Engineer: The starting design is a 91-residue minibinder against a thiol-disulfide isomerase/thioredoxin from Microbacteriaceae.

Target: MKRLSTIALTAALGLLLTGCTGTLGGADALPDALSDGAGASDAVVSESVPAPKFTAALTDGTVVASEELFTGRVSLVQFMASWCTQCEEQSRLVVETAERYGDDVQVVFVGSDSDDPDDLQAFLRDNASGVPVVIDPDGSIFQRYAVAEPPVTAVIDAGGGIVRMWPGGASQEQLDTELDGLLG

Binder: MKYELFESGDYFVIYAINDDDEAIPLDQVILEDDKIKIYERGSLAIFNSKKSPEEIAKELLEYVKERAEEEGKSKKEILKEFLEKLIEKLQ

Modelled complex:
Amino acid sequence: MKRLSTIALTAALGLLLTGCTGTLGGADALPDALSDGAGASDAVVSESVPAPKFTAALTDGTVVASEELFTGRVSLVQFMASWCTQCEEQSRLVVETAERYGDDVQVVFVGSDSDDPDDLQAFLRDNASGVPVVIDPDGSIFQRYAVAEPPVTAVIDAGGGIVRMWPGGASQEQLDTELDGLLG
Amino acid sequence: MKYELFESGDYFVIYAINDDDEAIPLDQVILEDDKIKIYERGSLAIFNSKKSPEEIAKELLEYVKERAEEEGKSKKEILKEFLEKLIEKLQ
Repeated sequence: MKRLSTIALTAALGLLLTGCTGTLGGADALPDALSDGAGASDAVVSESVPAPKFTAALTDGTVVASEELFTGRVSLVQFMASWCTQCEEQSRLVVETAERYGDDVQVVFVGSDSDDPDDLQAFLRDNASGVPVVIDPDGSIFQRYAVAEPPVTAVIDAGGGIVRMWPGGASQEQLDTELDGLLG
Repeated sequence: MKYELFESGDYFVIYAINDDDEAIPLDQVILEDDKIKIYERGSLAIFNSKKSPEEIAKELLEYVKERAEEEGKSKKEILKEFLEKLIEKLQ
């Protein structure tokens, strides 16, 4: 039955819940979320989620807890790998952006567990000198931060909440807009 | 356990928030110009389907495009409404 979201559709609609969910392609597999009809959504939409907790080593061997790392300053967090085609330009953009904001913004890199250590070091030397780099030894940090593939650029506010994620990276305008909003 | 929708532009993650206020990502949905990407991360299959995430994403994209045209809304707005309704059922 294709009576779409005409106004009557939202009102009439319990009759379609008995359809073959998951056995039919297309719209029939999806309408269960809308079968409640005219009811307003009570879903919580979050502008911030707590940054997932971890304890990990930086590339210099220093051990950090994420709660201490991401509290007190706004953090630009760059998920990257040396083999990632777009990561070089994005990493330089992120570092340059943070420099313009001075002590109000820090940069932290999270390196992929699939990266060769020597290639990672060469990448960091060329693109992110002096930046704290978290080693993700088993991929759990990427996983817990919902990063499927690099690059991803994230903003974590001074309270330790993730407020932005950009799969594929962010533009300079996107970074400036977000940082100005947080610091303004 | 509470379920929340995190939205950052066209990037959506459904989070479970446990009693210690730790966020656990479940499904991740990314809207691109003519594609939806879905990444499933836990045992909770929000779509409760034997279909692959790629198959579900194609079906979801068709739904979103059709509803957006019919209602005069953006694809993002329709996708967000769908995800909001989906997580209500998890409560």

How does it sit?

Analyst: Every structure and change in binding here is computed, not measured. The binder's first strand pairs with the target backbone, L5 hydrogen-bonding to target V44 and S46. Binder F6 lies against target V49, I162, V163 and M165, while neighbouring strands cover target A146 and P167. The helices rest along target L30 to V45.

Engineer: How does R41->Y alter the interaction?

Analyst: It is predicted to be greatly enhanced. In this binder loop, arginine hydrogen-bonds to target Q143 and the A146 backbone. Tyrosine lies against both, bonds to Q143 through its own backbone, and adds a hydrogen bond to the target's A148 backbone. A ring with a polar tip seems to suit this surface. This candidate becomes the parent, the design that further swaps build on.

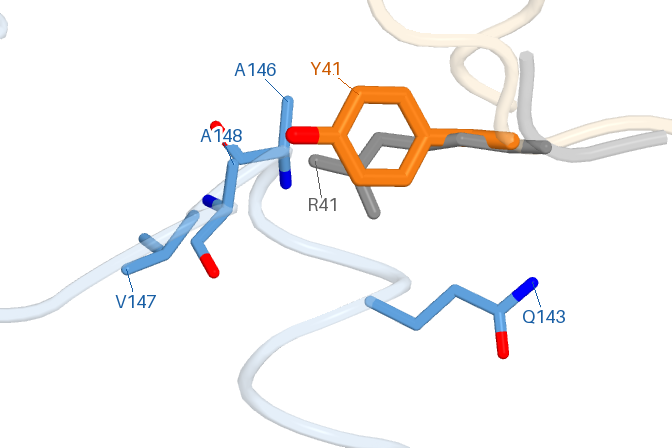
R41->Y, with the old side chain gray, the new one orange, and target Q143, A146, V147 and A148 blue. In every panel, a dashed line is a polar contact in that particular model; the text goes by what most predictions agree on, which may be fewer bonds.

Engineer: Do D21->N and E84->K make the association less stable?

Analyst: No, the modelled association becomes more stable, and both carry forward. Binder position 21, on the third strand, only grazes target P50 either way. On the second helix, K84 keeps glutamate's contacts with target A43 and V45 and adds hydrogen bonds with S41. Lysine may suit this acidic stretch, but the pose shifts and neither swap is tested alone.

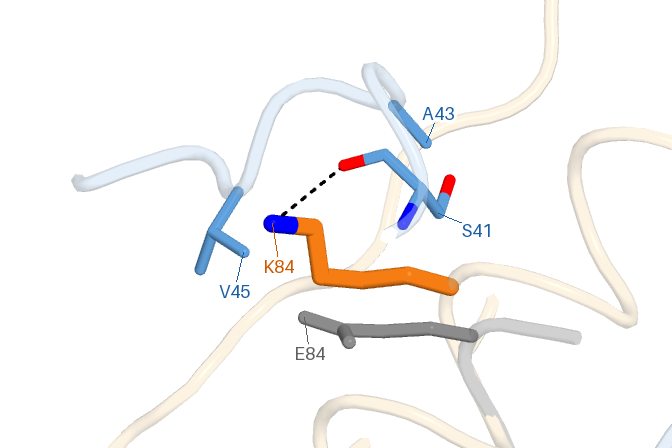
E84->K beside target S41, A43 and V45.

Engineer: Is F6->K with N48->K harmful or helpful?

Analyst: Very harmful, by prediction, so the parent stays. The candidate has no reliable pose. Binder loop residue N48 has no steady contact to lose, whereas F6 covers the hydrophobic patch around target V49 and I162. Putting a charge there is a plausible cause.

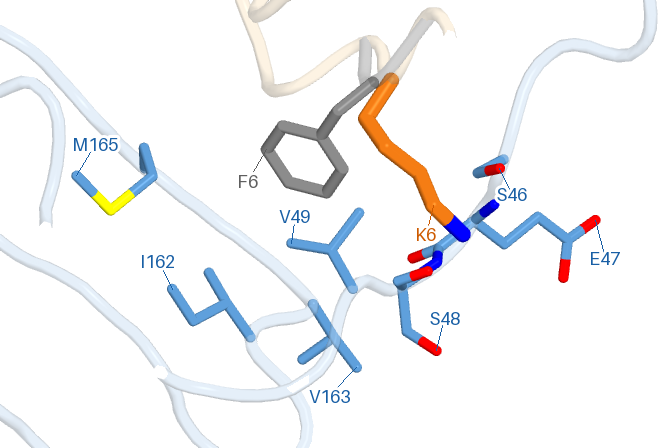
F6->K laid onto the parent's pose, near target V49, I162, V163 and M165.

Engineer: How do F47->Y and E71->S change affinity?

Analyst: Predicted affinity is about unchanged, and neither is kept. Binder loop residue F47 rests on target L30, which tyrosine only brushes. Position 71, on the first helix, has no steady contact as either residue.

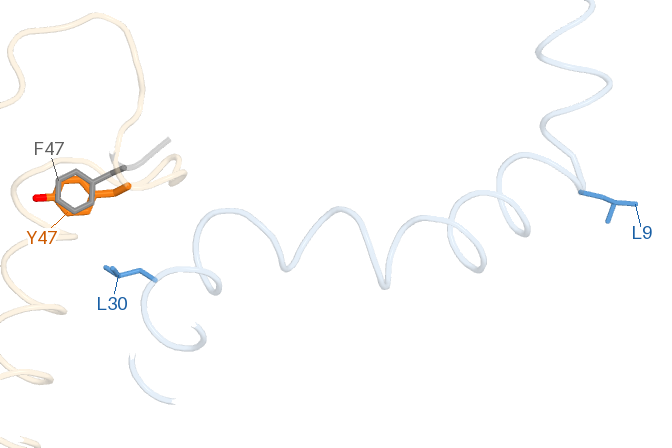
F47->Y with target L9 and L30.

Engineer: What does A23->M do to the interaction?

Analyst: It is sharply diminished in the prediction, so alanine stays. On the binder's third strand, alanine lightly touches target V49, P50 and P52. Methionine presses on V49, the pose shifts, and binder F6 and S8 lose their packing against target V163 and M165, respectively. The larger side chain may pry the sheet away.

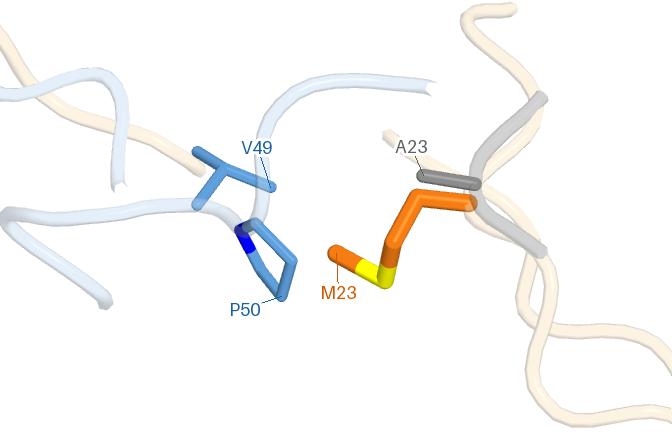
A23->M near target V49 and P50, with the old binder laid onto the new pose.

Engineer: Does S8->D destabilize the association?

Analyst: Yes, it is expected to be far less stable, and the swap is dropped. Serine, on the first strand, fits against target R164 and M165 and hydrogen-bonds to the M165 backbone. Aspartate yields no dependable pose. Its carboxylate cannot donate a hydrogen bond and is costly to bury, which may outweigh any attraction to R164.

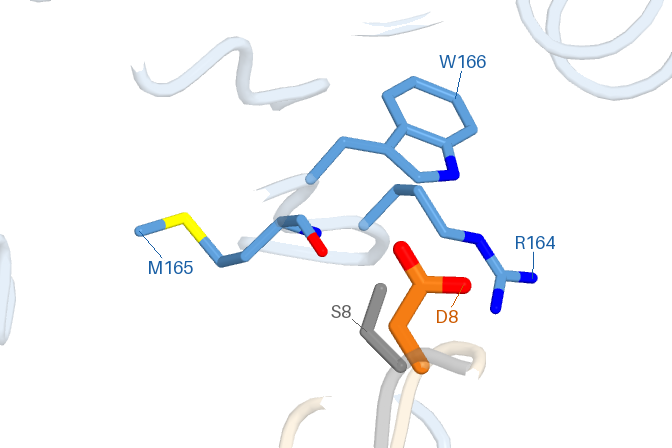
S8->D laid onto the parent's pose, beside target R164, M165 and W166.

Engineer: Do F6->M, S8->T and E55->P together hurt or help?

Analyst: They hurt badly, as computed, and none is kept. Methionine still reaches target V49, I162 and V163 but loses the ring's contacts with E47, S48 and M165. Threonine preserves serine's contacts. Binder position 55 has no steady contact, though proline could disturb the first helix. Reduced coverage of the patch is one possible cause among these.

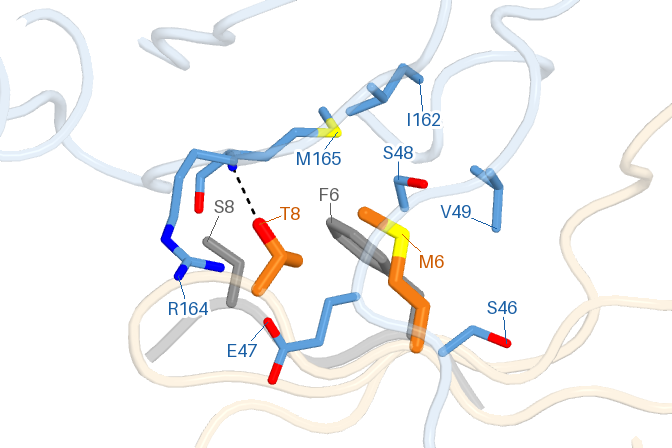
F6->M and S8->T with target E47, S48, V49, I162, R164 and M165.

Engineer: What happens to affinity with F6->N and E7->D?

Analyst: Predicted affinity falls steeply, so the parent stands. No trustworthy pose emerges. On the first strand, E7 only skims target V45, S46 and R164, so the likelier cause is trading the broad F6 ring for a small polar group.

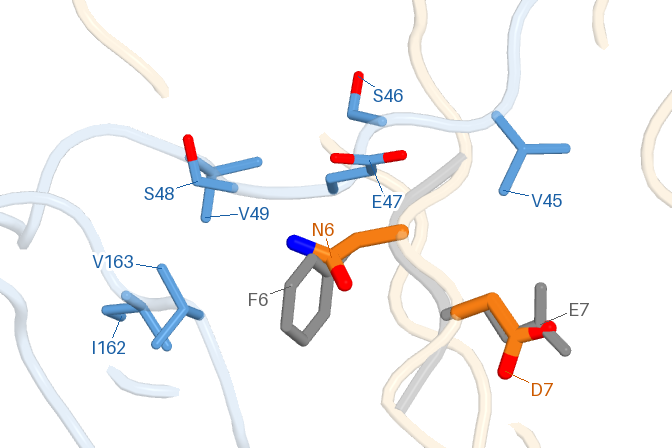
F6->N and E7->D laid onto the parent's pose, near target V45 to V49, I162 and V163.

Engineer: How do E4->V, E22->D and I87->V alter the interaction?

Analyst: The modelled interaction is enhanced, and all three carry forward. On the first strand, V4 stays against target S46 without glutamate's hydrogen bond. On the third, D22 trades a salt bridge with target K53 for one with R144 and bonds to the K53 backbone. On the second helix, V87 settles on target V44, where isoleucine only grazed A43. The pose shifts and binder K84 loses its bonds to target S41, so the gain belongs to the set.

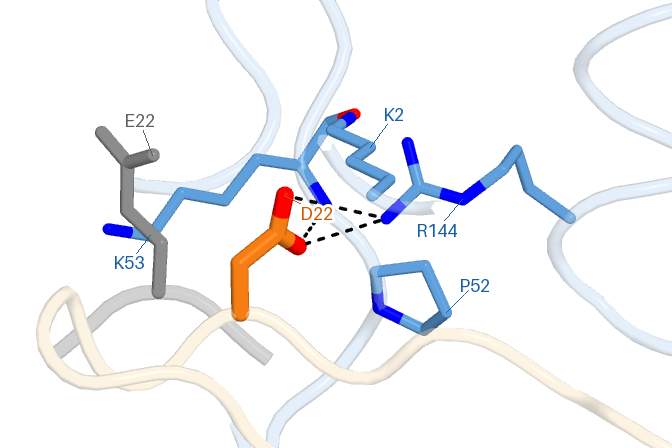
E22->D with target K2, P52, K53 and R144.

Engineer: Is the association less stable with K2->R and F82->Y?

Analyst: No, computed stability is about the same, and the parent stays. Binder position 2, on the first strand, has no steady contact either way. On the second helix, tyrosine keeps phenylalanine's contacts with target L30 and L34 but loses P31.

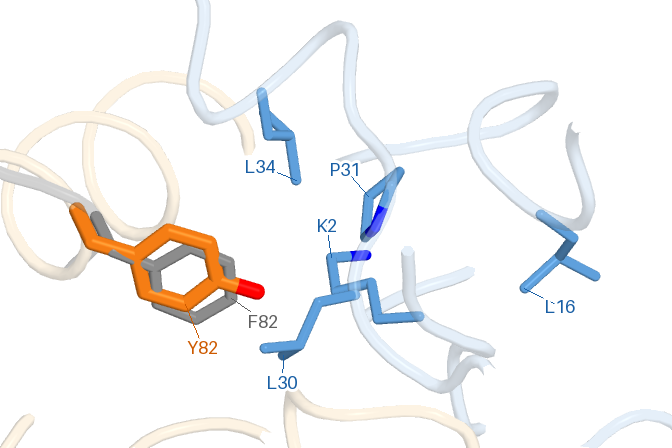
F82->Y near target L30, P31 and L34.

Engineer: Are E62->F and F82->M harmful or helpful?

Analyst: Neither, the prediction suggests, so they are left out. Binder position 62, on the first helix, loses a faint contact with target A27. Methionine at 82 holds target L34 but gives up L30 and P31, at little apparent cost.

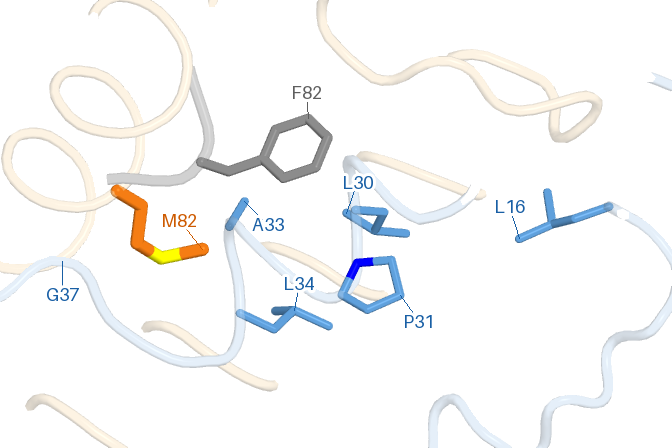
F82->M near target L30, P31, A33 and L34.

Engineer: How does F82->Y alone change affinity?

Analyst: It is expected to leave it about unchanged, and F82 remains. Of target L30, P31 and L34, tyrosine now keeps only L30. The exact packing here seems to matter little among these bulky side chains.

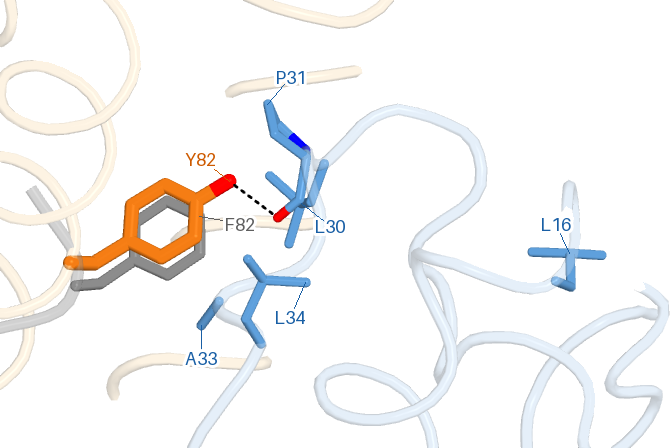
F82->Y with target L16, L30, P31, A33 and L34.

Engineer: What do A45->G, I46->A and E59->L do to the interaction?

Analyst: It is predicted to be greatly diminished, and all are discarded. Binder loop positions 45 and 46 lose faint contacts around target L9, while helix position 59 still just brushes target L24. Such small changes explain little. The pose also shifts, breaking binder Y41's hydrogen bond to target A146 and binder K84's salt bridge with target D42, so the harm may be indirect.

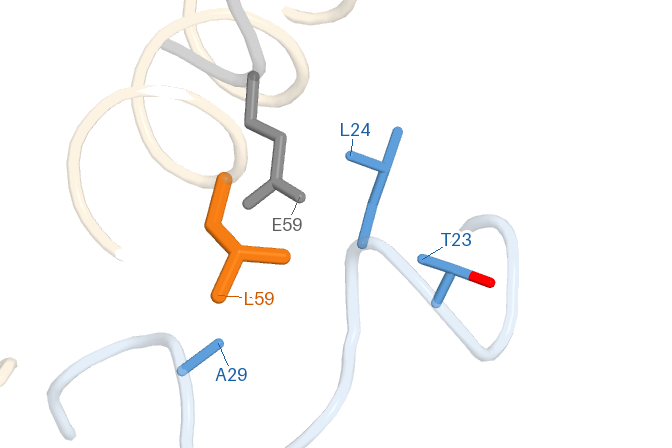
E59->L beside target T23, L24 and A29.

Engineer: Do V4->Q and N48->I make the association less stable?

Analyst: Yes, modelled stability drops, so the parent stays. Glutamine rests on target S46 as valine does, and binder loop position 48 moves from target L13 to L17. Those contacts offer no clear reason for the loss.

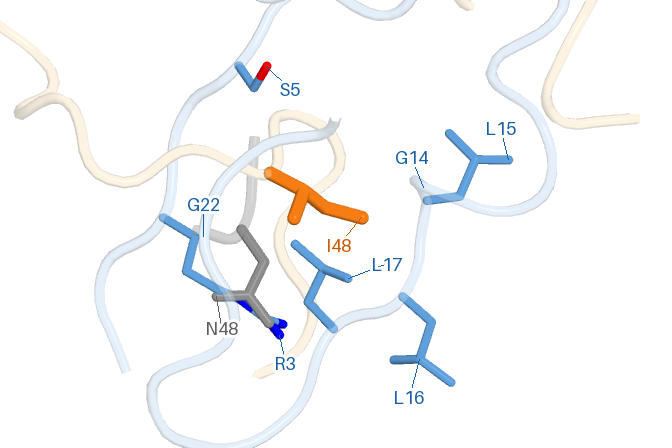
N48->I near target G14, L15, L16 and L17.

Engineer: Is the combination of I17->L, N48->S and E62->R harmful or helpful?

Analyst: Neither, as computed, and it is not kept. On the second strand, leucine loosens isoleucine's contact with target P50. Serine loses the loop's contact with target L13, and binder position 62 grazes target T23 instead of A27.

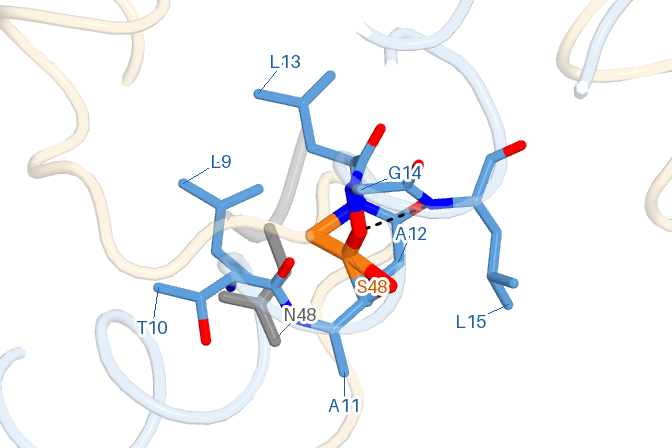
N48->S with target L9 through L15.

Engineer: How does Y3->Q affect affinity?

Analyst: Predicted affinity hardly moves, so Y3 stays. This first-strand tyrosine only brushes target L4, and glutamine makes no steady contact, so there seems little to lose.

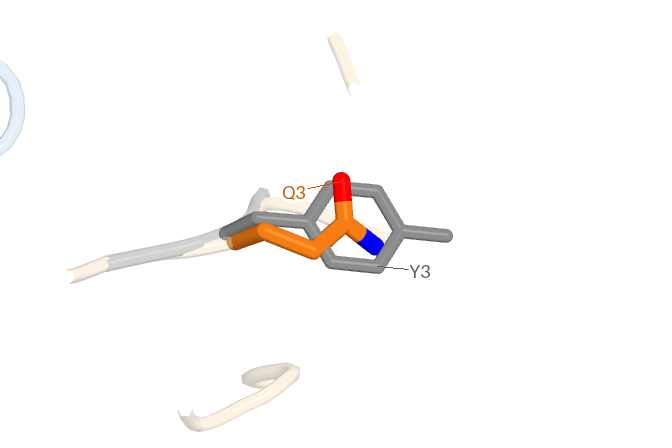
Y3->Q with the old binder laid onto the new pose and no target residue close enough to draw.

Engineer: How do Y11->L and Y15->W alter the interaction?

Analyst: It is enhanced in the prediction, and both second-strand swaps are kept. Leucine retains target P167 but gives up M165 and the hydrogen bond to the A146 backbone. Where binder Y15 meets only target V49, tryptophan spans V49, P52, Y145 and A146. The wider ring may more than repay the losses, though the swaps are not separated.

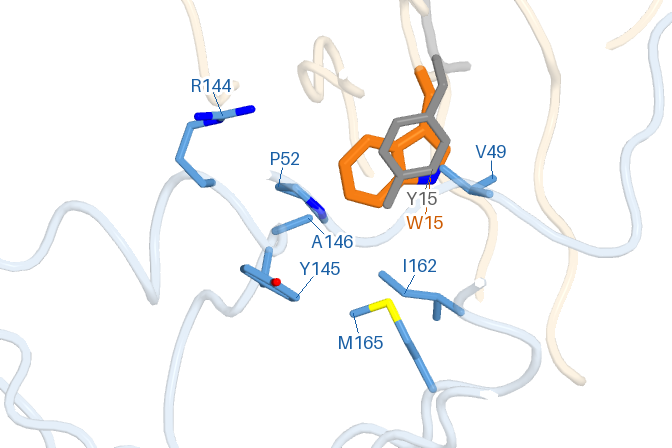
Y15->W among target V49, P52, Y145 and A146.

Engineer: Which design comes out best overall?

Analyst: This last candidate, predicted to bind far better than the start. It carries E4->V, Y11->L, Y15->W, D21->N, E22->D, R41->Y, E84->K and I87->V.

Sequence: MKYVLFESGDLFVIWAINDDNDAIPLDQVILEDDKIKIYEYGSLAIFNSKKSPEEIAKELLEYVKERAEEEGKSKKEILKEFLKKLVEKLQ

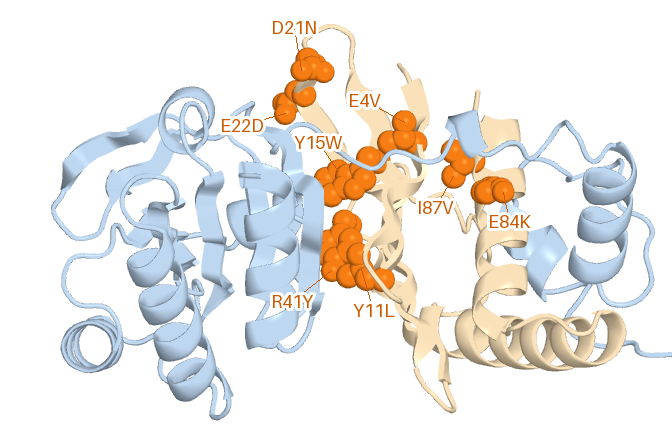
The final complex, with the target pale blue, the binder pale orange, and side chains that differ from the start as orange spheres.

Engineer: What does this target want from a binder?

Analyst: The predictions favor a strand paired with target V44 and S46, carrying phenylalanine at binder position 6 for the hydrophobic patch and a small hydrogen-bond donor at 8 for the target's M165 backbone. Tyrosine at 41, against target Q143 to A148, is the clearest single gain. Tryptophan at 15, aspartate at 22 near target R144 and lysine at 84 near target D42 are also favored, though only in combinations.

They disfavor bulk at binder position 23 and a negative charge at 8. Every candidate replacing F6 fares far worse, always alongside other swaps, as does the one that trims 45 and 46 while changing 59. The swaps tried at binder positions 2, 3, 47, 62 and 82 make little predicted difference.